# Redesigning a nanobody against a bacterial winged helix DNA-binding domain-containing protein

Our target is a bacterial winged helix DNA-binding domain-containing protein.

Target sequence: MEINTIPEAFQTKLRLAVLSALLTGTKSFKELKTITSATDGNLGIQLNKLSEMEYLTIEKAFVNNKPQTTYTLTEFGRKQFKEYVELLESLLSSSE

Starting nanobody, numbered sequentially along the chain: EVQLVESGGGLVQAGGSLRLSCVASGIILEDQIVAWYRQPPGNERDWVATIFRRVIFYADSVKGRFTVSRDNAKNTLYLQMNSLEPEDTATYYCWDQDNGIWGQGTLVTVSS

The two are predicted to dock like this:
């Protein structure tokens, strides 16, 4: 991953927060809202955009007879996150 | 074969400290996204912290009290737990996200 090729998915605070949160496992919409402190509307839009970019999957399930939407980082998303971190580390190491 | 073995759990009084270890074999921990999770009695596993290279994320409930570190020479992940509260009582697991491998867990009991 080159600095000029950083994917759009990493270029906003909310998207980074979502991807970072999903790194730790599958999360519900409510959990992501708590973690990111985002509004329902903005969080929903960004989650759909990240899904369209193939960074996460969306699954609907029932928990205690209530519908619940959950979000899981894809293997592509996880690998892209690792590449992003490795790029940042490389930049810091070259200045040492 | 990838294996993760946690240790260091035990009984501690509220306000106390404990350090957990997770020794890995079959992988190089520095190259993996690795996490600490905990499972309180009768509840689901909760995320505690994640580390990859020099990047560390903490759950809000443990931020400032828990510290993750890694000794690359020993291929061991640590969780330093300070200012323990009864709510920290749980079985603690390390998790290699890249391989989907869990350790067997180590029990931490915090008494009031």
């Amino acid at each position: 991953m080159e600095i000029n090729t950083i994917p759009e998915a990493f270029q906003t605070k909310l998207r980074l927060a979502v991807l970072s949160a999903l790194l730790t496992g599958t999360k519900s919409f409510k959990e992501l809202k708590t973690i990111t402190s985002a509004t329902d509307g903005n969080l929903g839009i960004q989650l759909n955009k990240l899904s369209e970019m193939e960074y996460l999957t969306i699954e609907k399930a029932f928990v205690n007879n209530k519908p619940q939407t959950t979000y899981t980082l894809t293997e592509f998303g996880r690998k892209q996150f690792k590449e992003y971190v490795e790029l940042l580390e490389s930049l810091l190491s070259s200045s040492e | 074969e990838v294996q993760l073995v946690e240790s260091g759990g035990g009984l501690v009084q509220a306000g106390g400290s404990l350090r957990l270890s997770c020794v890995a074999s079959g992988i190089i921990l520095e190259d993996q996204i690795v996490a600490w999770y905990r499972q309180p009695p009768g509840n689901e596993r909760d995320w505690v912290a994640t580390i990859f290279r020099r990047v560390i994320f903490y759950a809000d409930s443990v931020k400032g009290r828990f510290t993750v570190s890694r000794d690359n020479a020993k291929n061991t992940l640590y969780l330093q737990m300070n200012s323990l509260e009864p709510e920290d009582t749980a079985t603690y697991y390390c998790w290699d996200q890249d391989n989907g491998i869990w350790g067997q867990g180590t029990l931490v009991t915090v008494s009031s």

Every structure and binding effect we discuss is a computed prediction, and none is a measurement.

## Step 1: T50->S

We begin in the nanobody's CDR2 with T50->S, a predicted loss. T50 only grazes target T24, and with serine there the model cannot place the nanobody with confidence. So light a contact hardly explains the result, though threonine's extra methyl group may help support the binder's own strand.

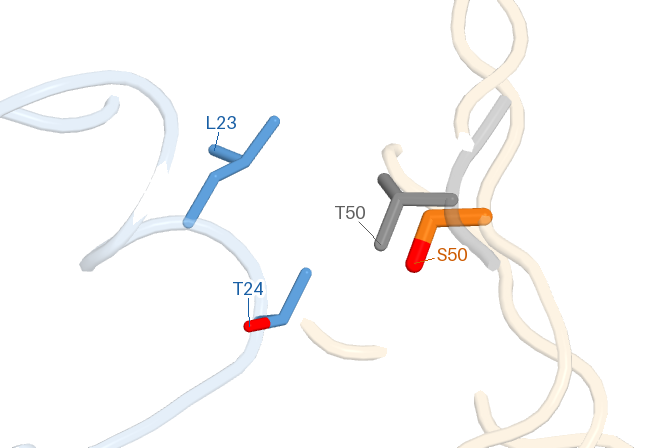
T50->S near target L23 and T24, with the old side chain in gray, the new one in orange and target residues in blue. Each close-up shows one of several predicted models, with close polar atoms joined by dashes; only those that persist from model to model count as bonds in the text.

## Step 2: R53->S, W95->R and Q97->I

Together, R53->S in CDR2 and W95->R and Q97->I in CDR3 are expected to reduce affinity. R53 forms salt bridges with target E86 and E89, Q97 hydrogen-bonds to the backbone of target L23, and W95 has no lasting contact. The variant has no reliable placement. Serine cannot supply the charge, nor isoleucine the side-chain hydrogen bond, but we cannot separate the effects.

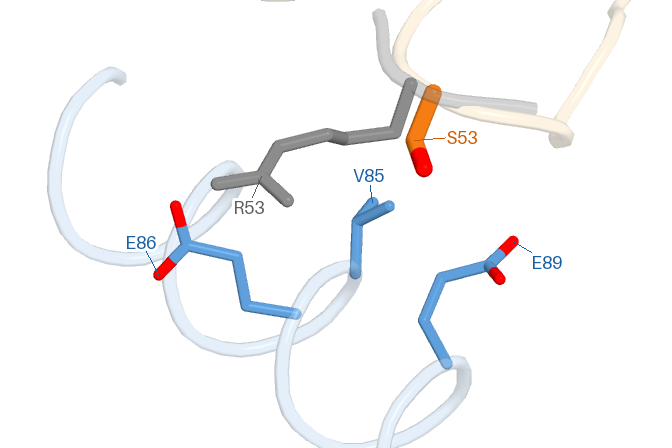
R53->S beside target V85, E86 and E89.

## Step 3: I33->L, Q97->E and G100->R

With I33->L in CDR1 and Q97->E and G100->R in CDR3, the nanobody is less likely to bind, by the model. I33 rests against target L23, R78 and K82, while G100 makes no stable contact. The new binding arrangement is uncertain. One possible cost is that glutamate, unlike glutamine, cannot donate a hydrogen bond to a backbone carbonyl.

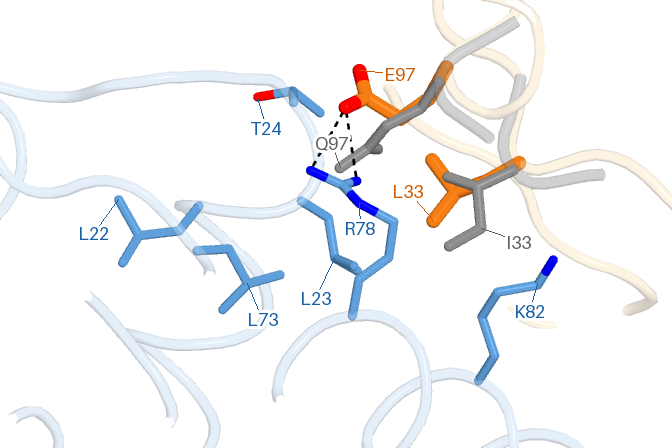
I33->L and Q97->E among target L22, L23, T24, L73, R78 and K82.

## Step 4: T50->Y

Back in CDR2, T50->Y gives a predicted loss. Threonine's faint contact with target T24 gives way to a complex the model cannot settle on. A large ring may crowd this spot, but serine also loses, so size alone is not the explanation.

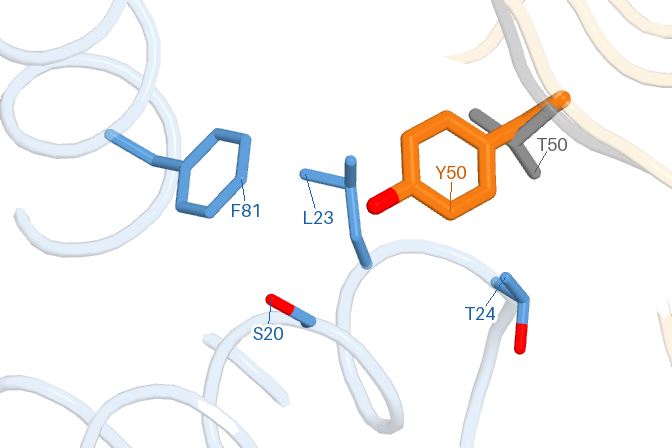
T50->Y, laid onto the earlier pose, near target S20, L23, T24 and F81.

## Step 5: T50->N and F57->N

The CDR2 pair T50->N and F57->N is expected to weaken binding. F57 lies against target S20 and L23, next to where T50 brushes target T24, and the variant finds no dependable fit. Two polar amides may be a poor match for the surface around that leucine, although either could be responsible.

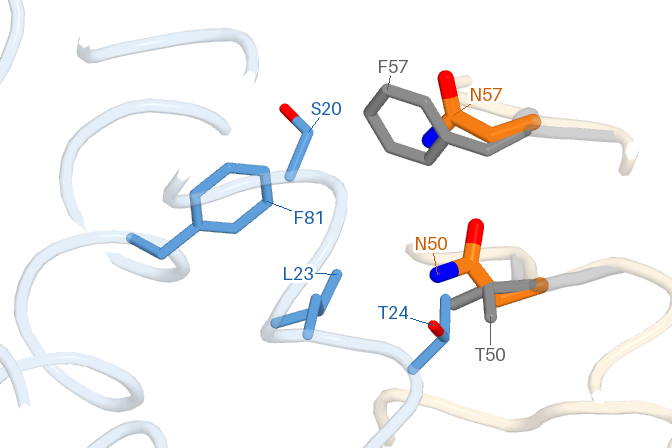
F57->N and T50->N, laid onto the earlier pose, near target S20, L23, T24 and F81.

## Step 6: R54->Y

On its own, R54->Y in CDR2 makes binding less likely, by the model. R54 forms a salt bridge with target E89, which neutral tyrosine cannot keep. That may matter in this background, but the variant's position is too uncertain to tell us what the ring does instead.

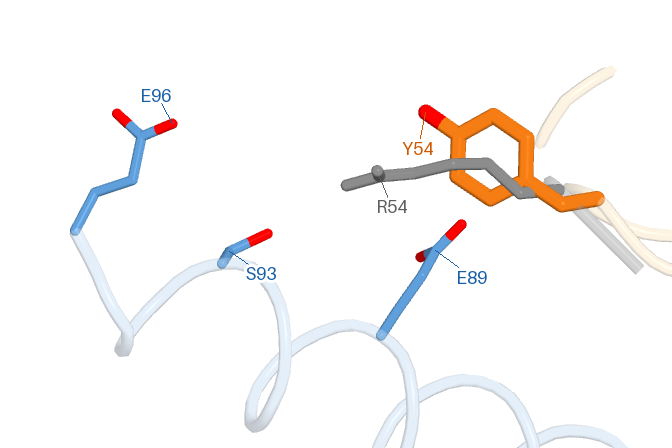
R54->Y near target E89, S93 and E96.

## Step 7: D31->G, I33->V and R53->N

Combining D31->G and I33->V in CDR1 with R53->N in CDR2 brings a predicted loss. D31 makes a backbone hydrogen bond with target K82, I33 touches that same lysine, and R53 pairs with target E86 and E89. No trustworthy complex emerges. A looser loop, a smaller hydrophobic side chain and a missing charge could each contribute.

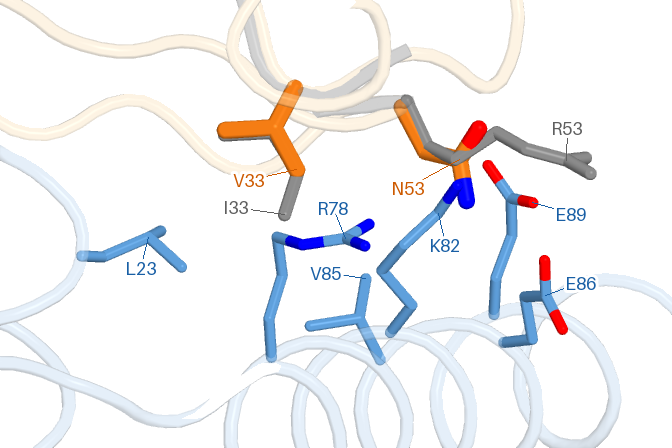
I33->V and R53->N, laid onto the earlier pose, with target L23, R78, K82, V85, E86 and E89.

## Step 8: W95->Y

In CDR3, W95->Y leaves predicted binding about the same. Neither ring holds a persistent contact with the target, which probably explains the indifference. We keep tryptophan, and the starting design remains the running best.

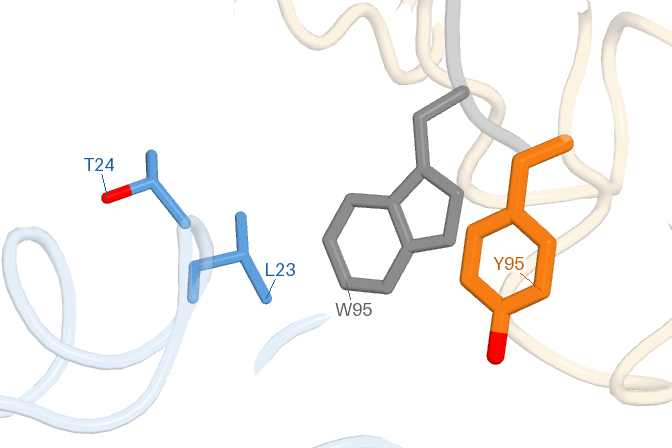
W95->Y with target L23 and T24.

## Step 9: Q97->F

The CDR3 replacement Q97->F is expected to reduce affinity. Glutamine hydrogen-bonds to the backbone of target L23 and leans on target R78, whereas the phenylalanine variant has no well-defined placement. The ring offers no hydrogen-bond donor, which suggests that hydrophobic bulk is not enough here.

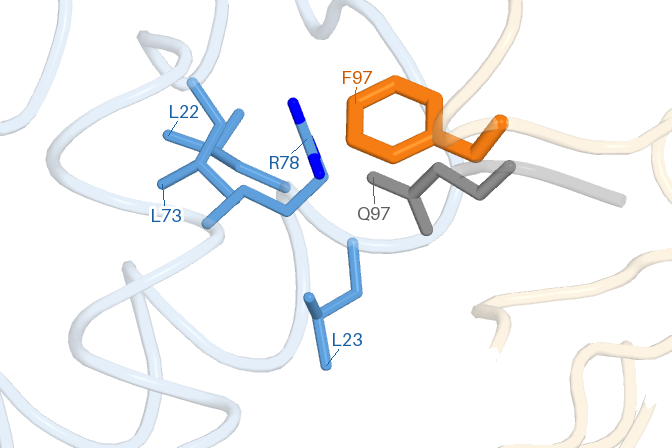
Q97->F beside target L22, L23, L73 and R78.

## Step 10: Q97->R

At the same position, Q97->R is expected to enhance affinity. Arginine keeps the hydrogen bond to the backbone of target L23 and the contact with target R78, and now also nestles against L23. Elsewhere, binder R54 gains a backbone hydrogen bond with target E89.

Notice that this puts a positive charge close to target R78. A long side chain that both donates a hydrogen bond and adds contact apparently outweighs the repulsion. We carry R97 forward in the new running best.

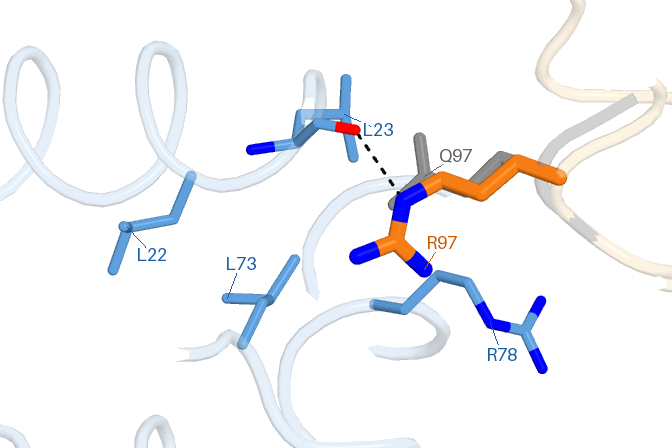
Q97->R beside target L22, L23, L73 and R78.

## Step 11: F52->R and R53->L

The neighbouring CDR2 replacements F52->R and R53->L produce a large predicted loss. F52 covers target K82 and V85, while R53 touches target V85 and forms salt bridges with E86 and E89. The model cannot dock the variant convincingly. The chemistry is plausibly reversed, with a positive charge moved toward the target's lysine and a hydrophobic group facing its glutamates.

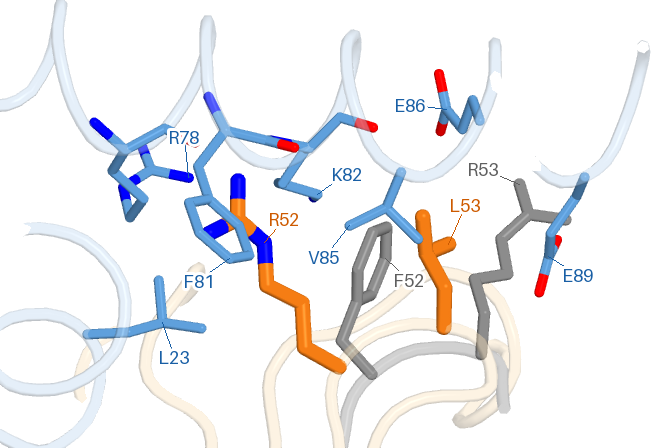
R53->L and F52->R, laid onto the earlier pose, with target L23, R78, F81, K82, V85, E86 and E89.

## Step 12: T50->P, R53->K and R97->Q

With T50->P and R53->K in CDR2 and R97->Q in CDR3, the nanobody is far less likely to bind, by the model, and its placement becomes doubtful. Returning to glutamine undoes the predicted gain from R97 at target L23. Lysine keeps R53's charge but may span target E86 and E89 less well. We cannot judge proline, beside target T24, from this mixture.

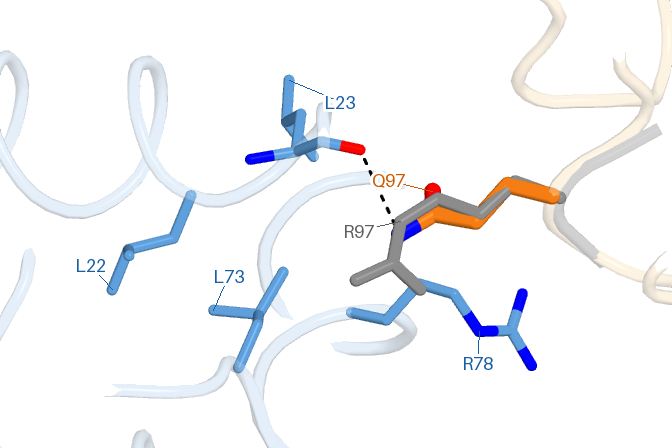
R97->Q beside target L22, L23, L73 and R78.

## Step 13: F52->L

Taken alone, F52->L in CDR2 is a predicted loss. Leucine keeps phenylalanine's contacts with target K82 and V85 and even reaches target F81, but binder V55 loses its contact with V85. A broad aromatic ring may seat the whole loop better against this helix. Reaching a new partner does not guarantee a better fit.

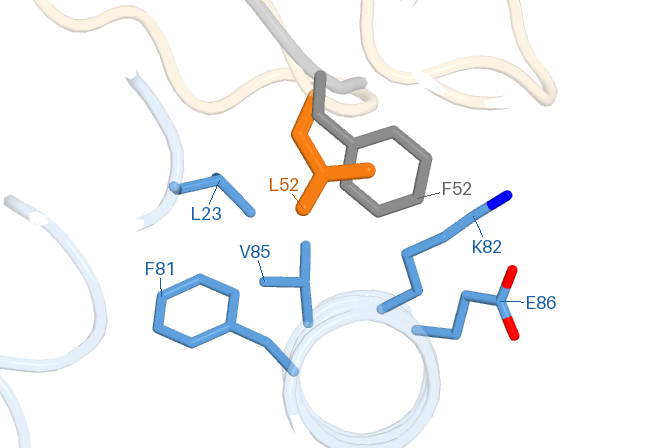
F52->L with target L23, F81, K82, V85 and E86.

## Step 14: T50->P and F57->L

The CDR2 pair T50->P and F57->L gives a predicted gain. Where threonine only skims target T24, proline sits against both L23 and T24. At binder position 57, contact shifts from target S20 to A21. The nanobody's framework joins in, with Y37 meeting target T24 and W47 meeting target K27.

There are possible costs: binder R54 loses its backbone hydrogen bond with target E89, and binder E30 comes near that same negative charge. Still, compact nonpolar side chains seem to let this face sit closer. Neither replacement is isolated, and both enter the running best.

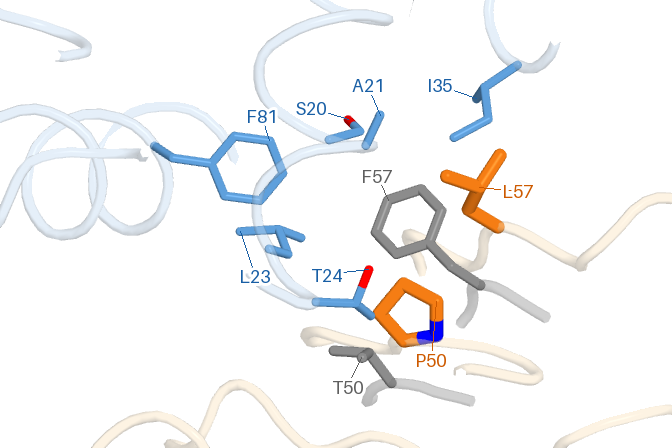
F57->L and T50->P among target S20, A21, L23, T24, I35 and F81.

## Step 15: F52->L and V55->I

Pairing F52->L with V55->I in CDR2 is expected to reduce affinity sharply. F52 lies along target K82, V85 and E86, and V55 also touches V85. The variant's orientation is unresolved. Leucine has already fared poorly at position 52, and a larger side chain at 55 evidently does not compensate.

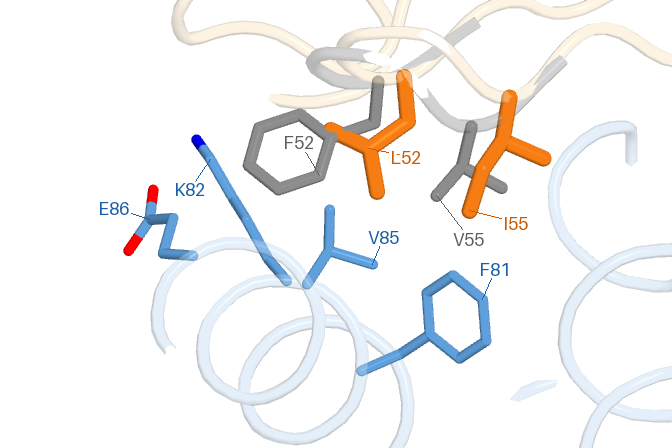
F52->L and V55->I beside target F81, K82, V85 and E86.

## Step 16: I33->V, P50->T and R54->I

A large predicted loss follows I33->V in CDR1 with P50->T and R54->I in CDR2. V33 keeps target L23 and K82 but no longer reaches R78, and T50 keeps target T24 but loses L23. I54 does rest against target E89, which R54 now hardly reaches.

In the framework, Y37 loses target T24, and W47 loses target K27 and I35. This fits the idea that proline helps seat that face, without singling it out.

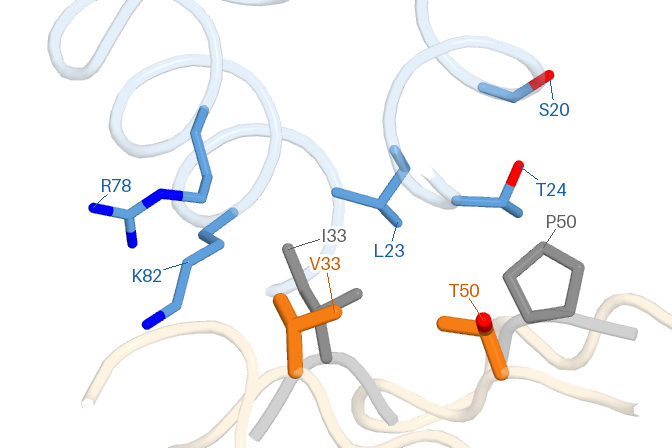
I33->V and P50->T near target S20, L23, T24, R78 and K82.

## Step 17: F52->Y, R54->F and G100->R

With F52->Y and R54->F in CDR2 and G100->R in CDR3, the nanobody is more likely to bind, by the model. Y52 keeps the ring's contacts, adds target F81 and hydrogen-bonds to target E86. F54 spreads over target V85, L88, E89 and L92, a largely hydrophobic patch. R100 forms a salt bridge with target E75, where glycine had no partner. In exchange, binder R53 loses its salt bridge with E86, and binder R97 loses a hydrogen bond to the backbone of target L22.

Why does phenylalanine fit here when R54->Y lost earlier? Arginine's salt bridge has since faded, so replacing it may cost less, but the rings and accompanying replacements also differ. We carry all three forward and credit them jointly.

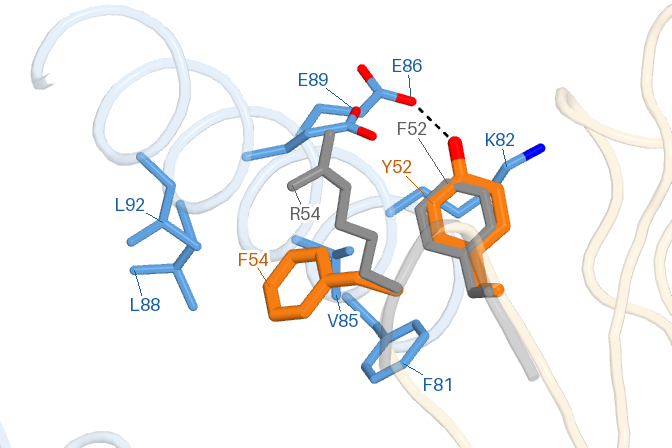
F52->Y and R54->F along target F81, K82, V85, E86, L88, E89 and L92.

## The resulting design

The overall best comes from step 17 and carries T50->P, F52->Y, R54->F, F57->L, Q97->R and G100->R. Its modelled interface is confident, and it shows a large predicted gain over the start.

Final nanobody: EVQLVESGGGLVQAGGSLRLSCVASGIILEDQIVAWYRQPPGNERDWVAPIYRFVILYADSVKGRFTVSRDNAKNTLYLQMNSLEPEDTATYYCWDRDNRIWGQGTLVTVSS

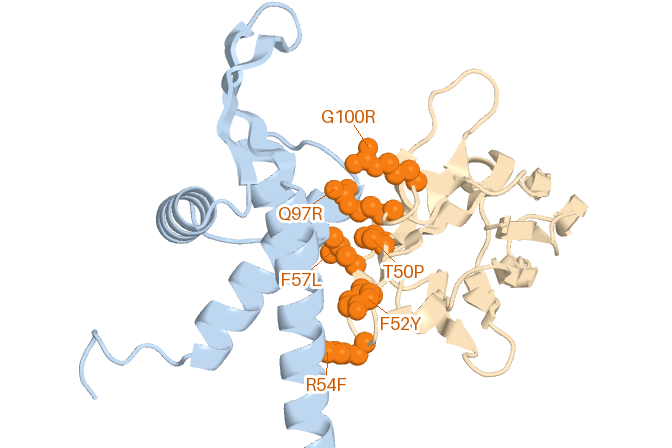
The final complex, with the target in pale blue, the binder in pale orange and side chains that differ from the start as orange spheres.

## What this target wants from a binder

Along the target helix from F81 to L92, the predictions favor aromatic and hydrophobic cover, supplied by binder Y52, F54 and V55, with I33 reaching across to target L23. Around target S20 to T24, they favor the compact nonpolar pair P50 and L57, backed by framework Y37 and W47.

At binder position 97, they favor a long hydrogen-bond donor that reaches the backbone of target L23, and arginine has the clearest support of any single replacement. The preferred design also matches charges: binder R53 with target E89, R100 with E75, and D98 with R78 and K82, although D98 is never varied.

The predictions argue against serine or tyrosine at binder position 50, leucine at 52 and phenylalanine at 97. Replacing I33 or R53 also looks risky, though that evidence comes only from combinations. Position 54 calls for care, since an aromatic ring there loses alone and appears in a predicted gain only alongside other replacements.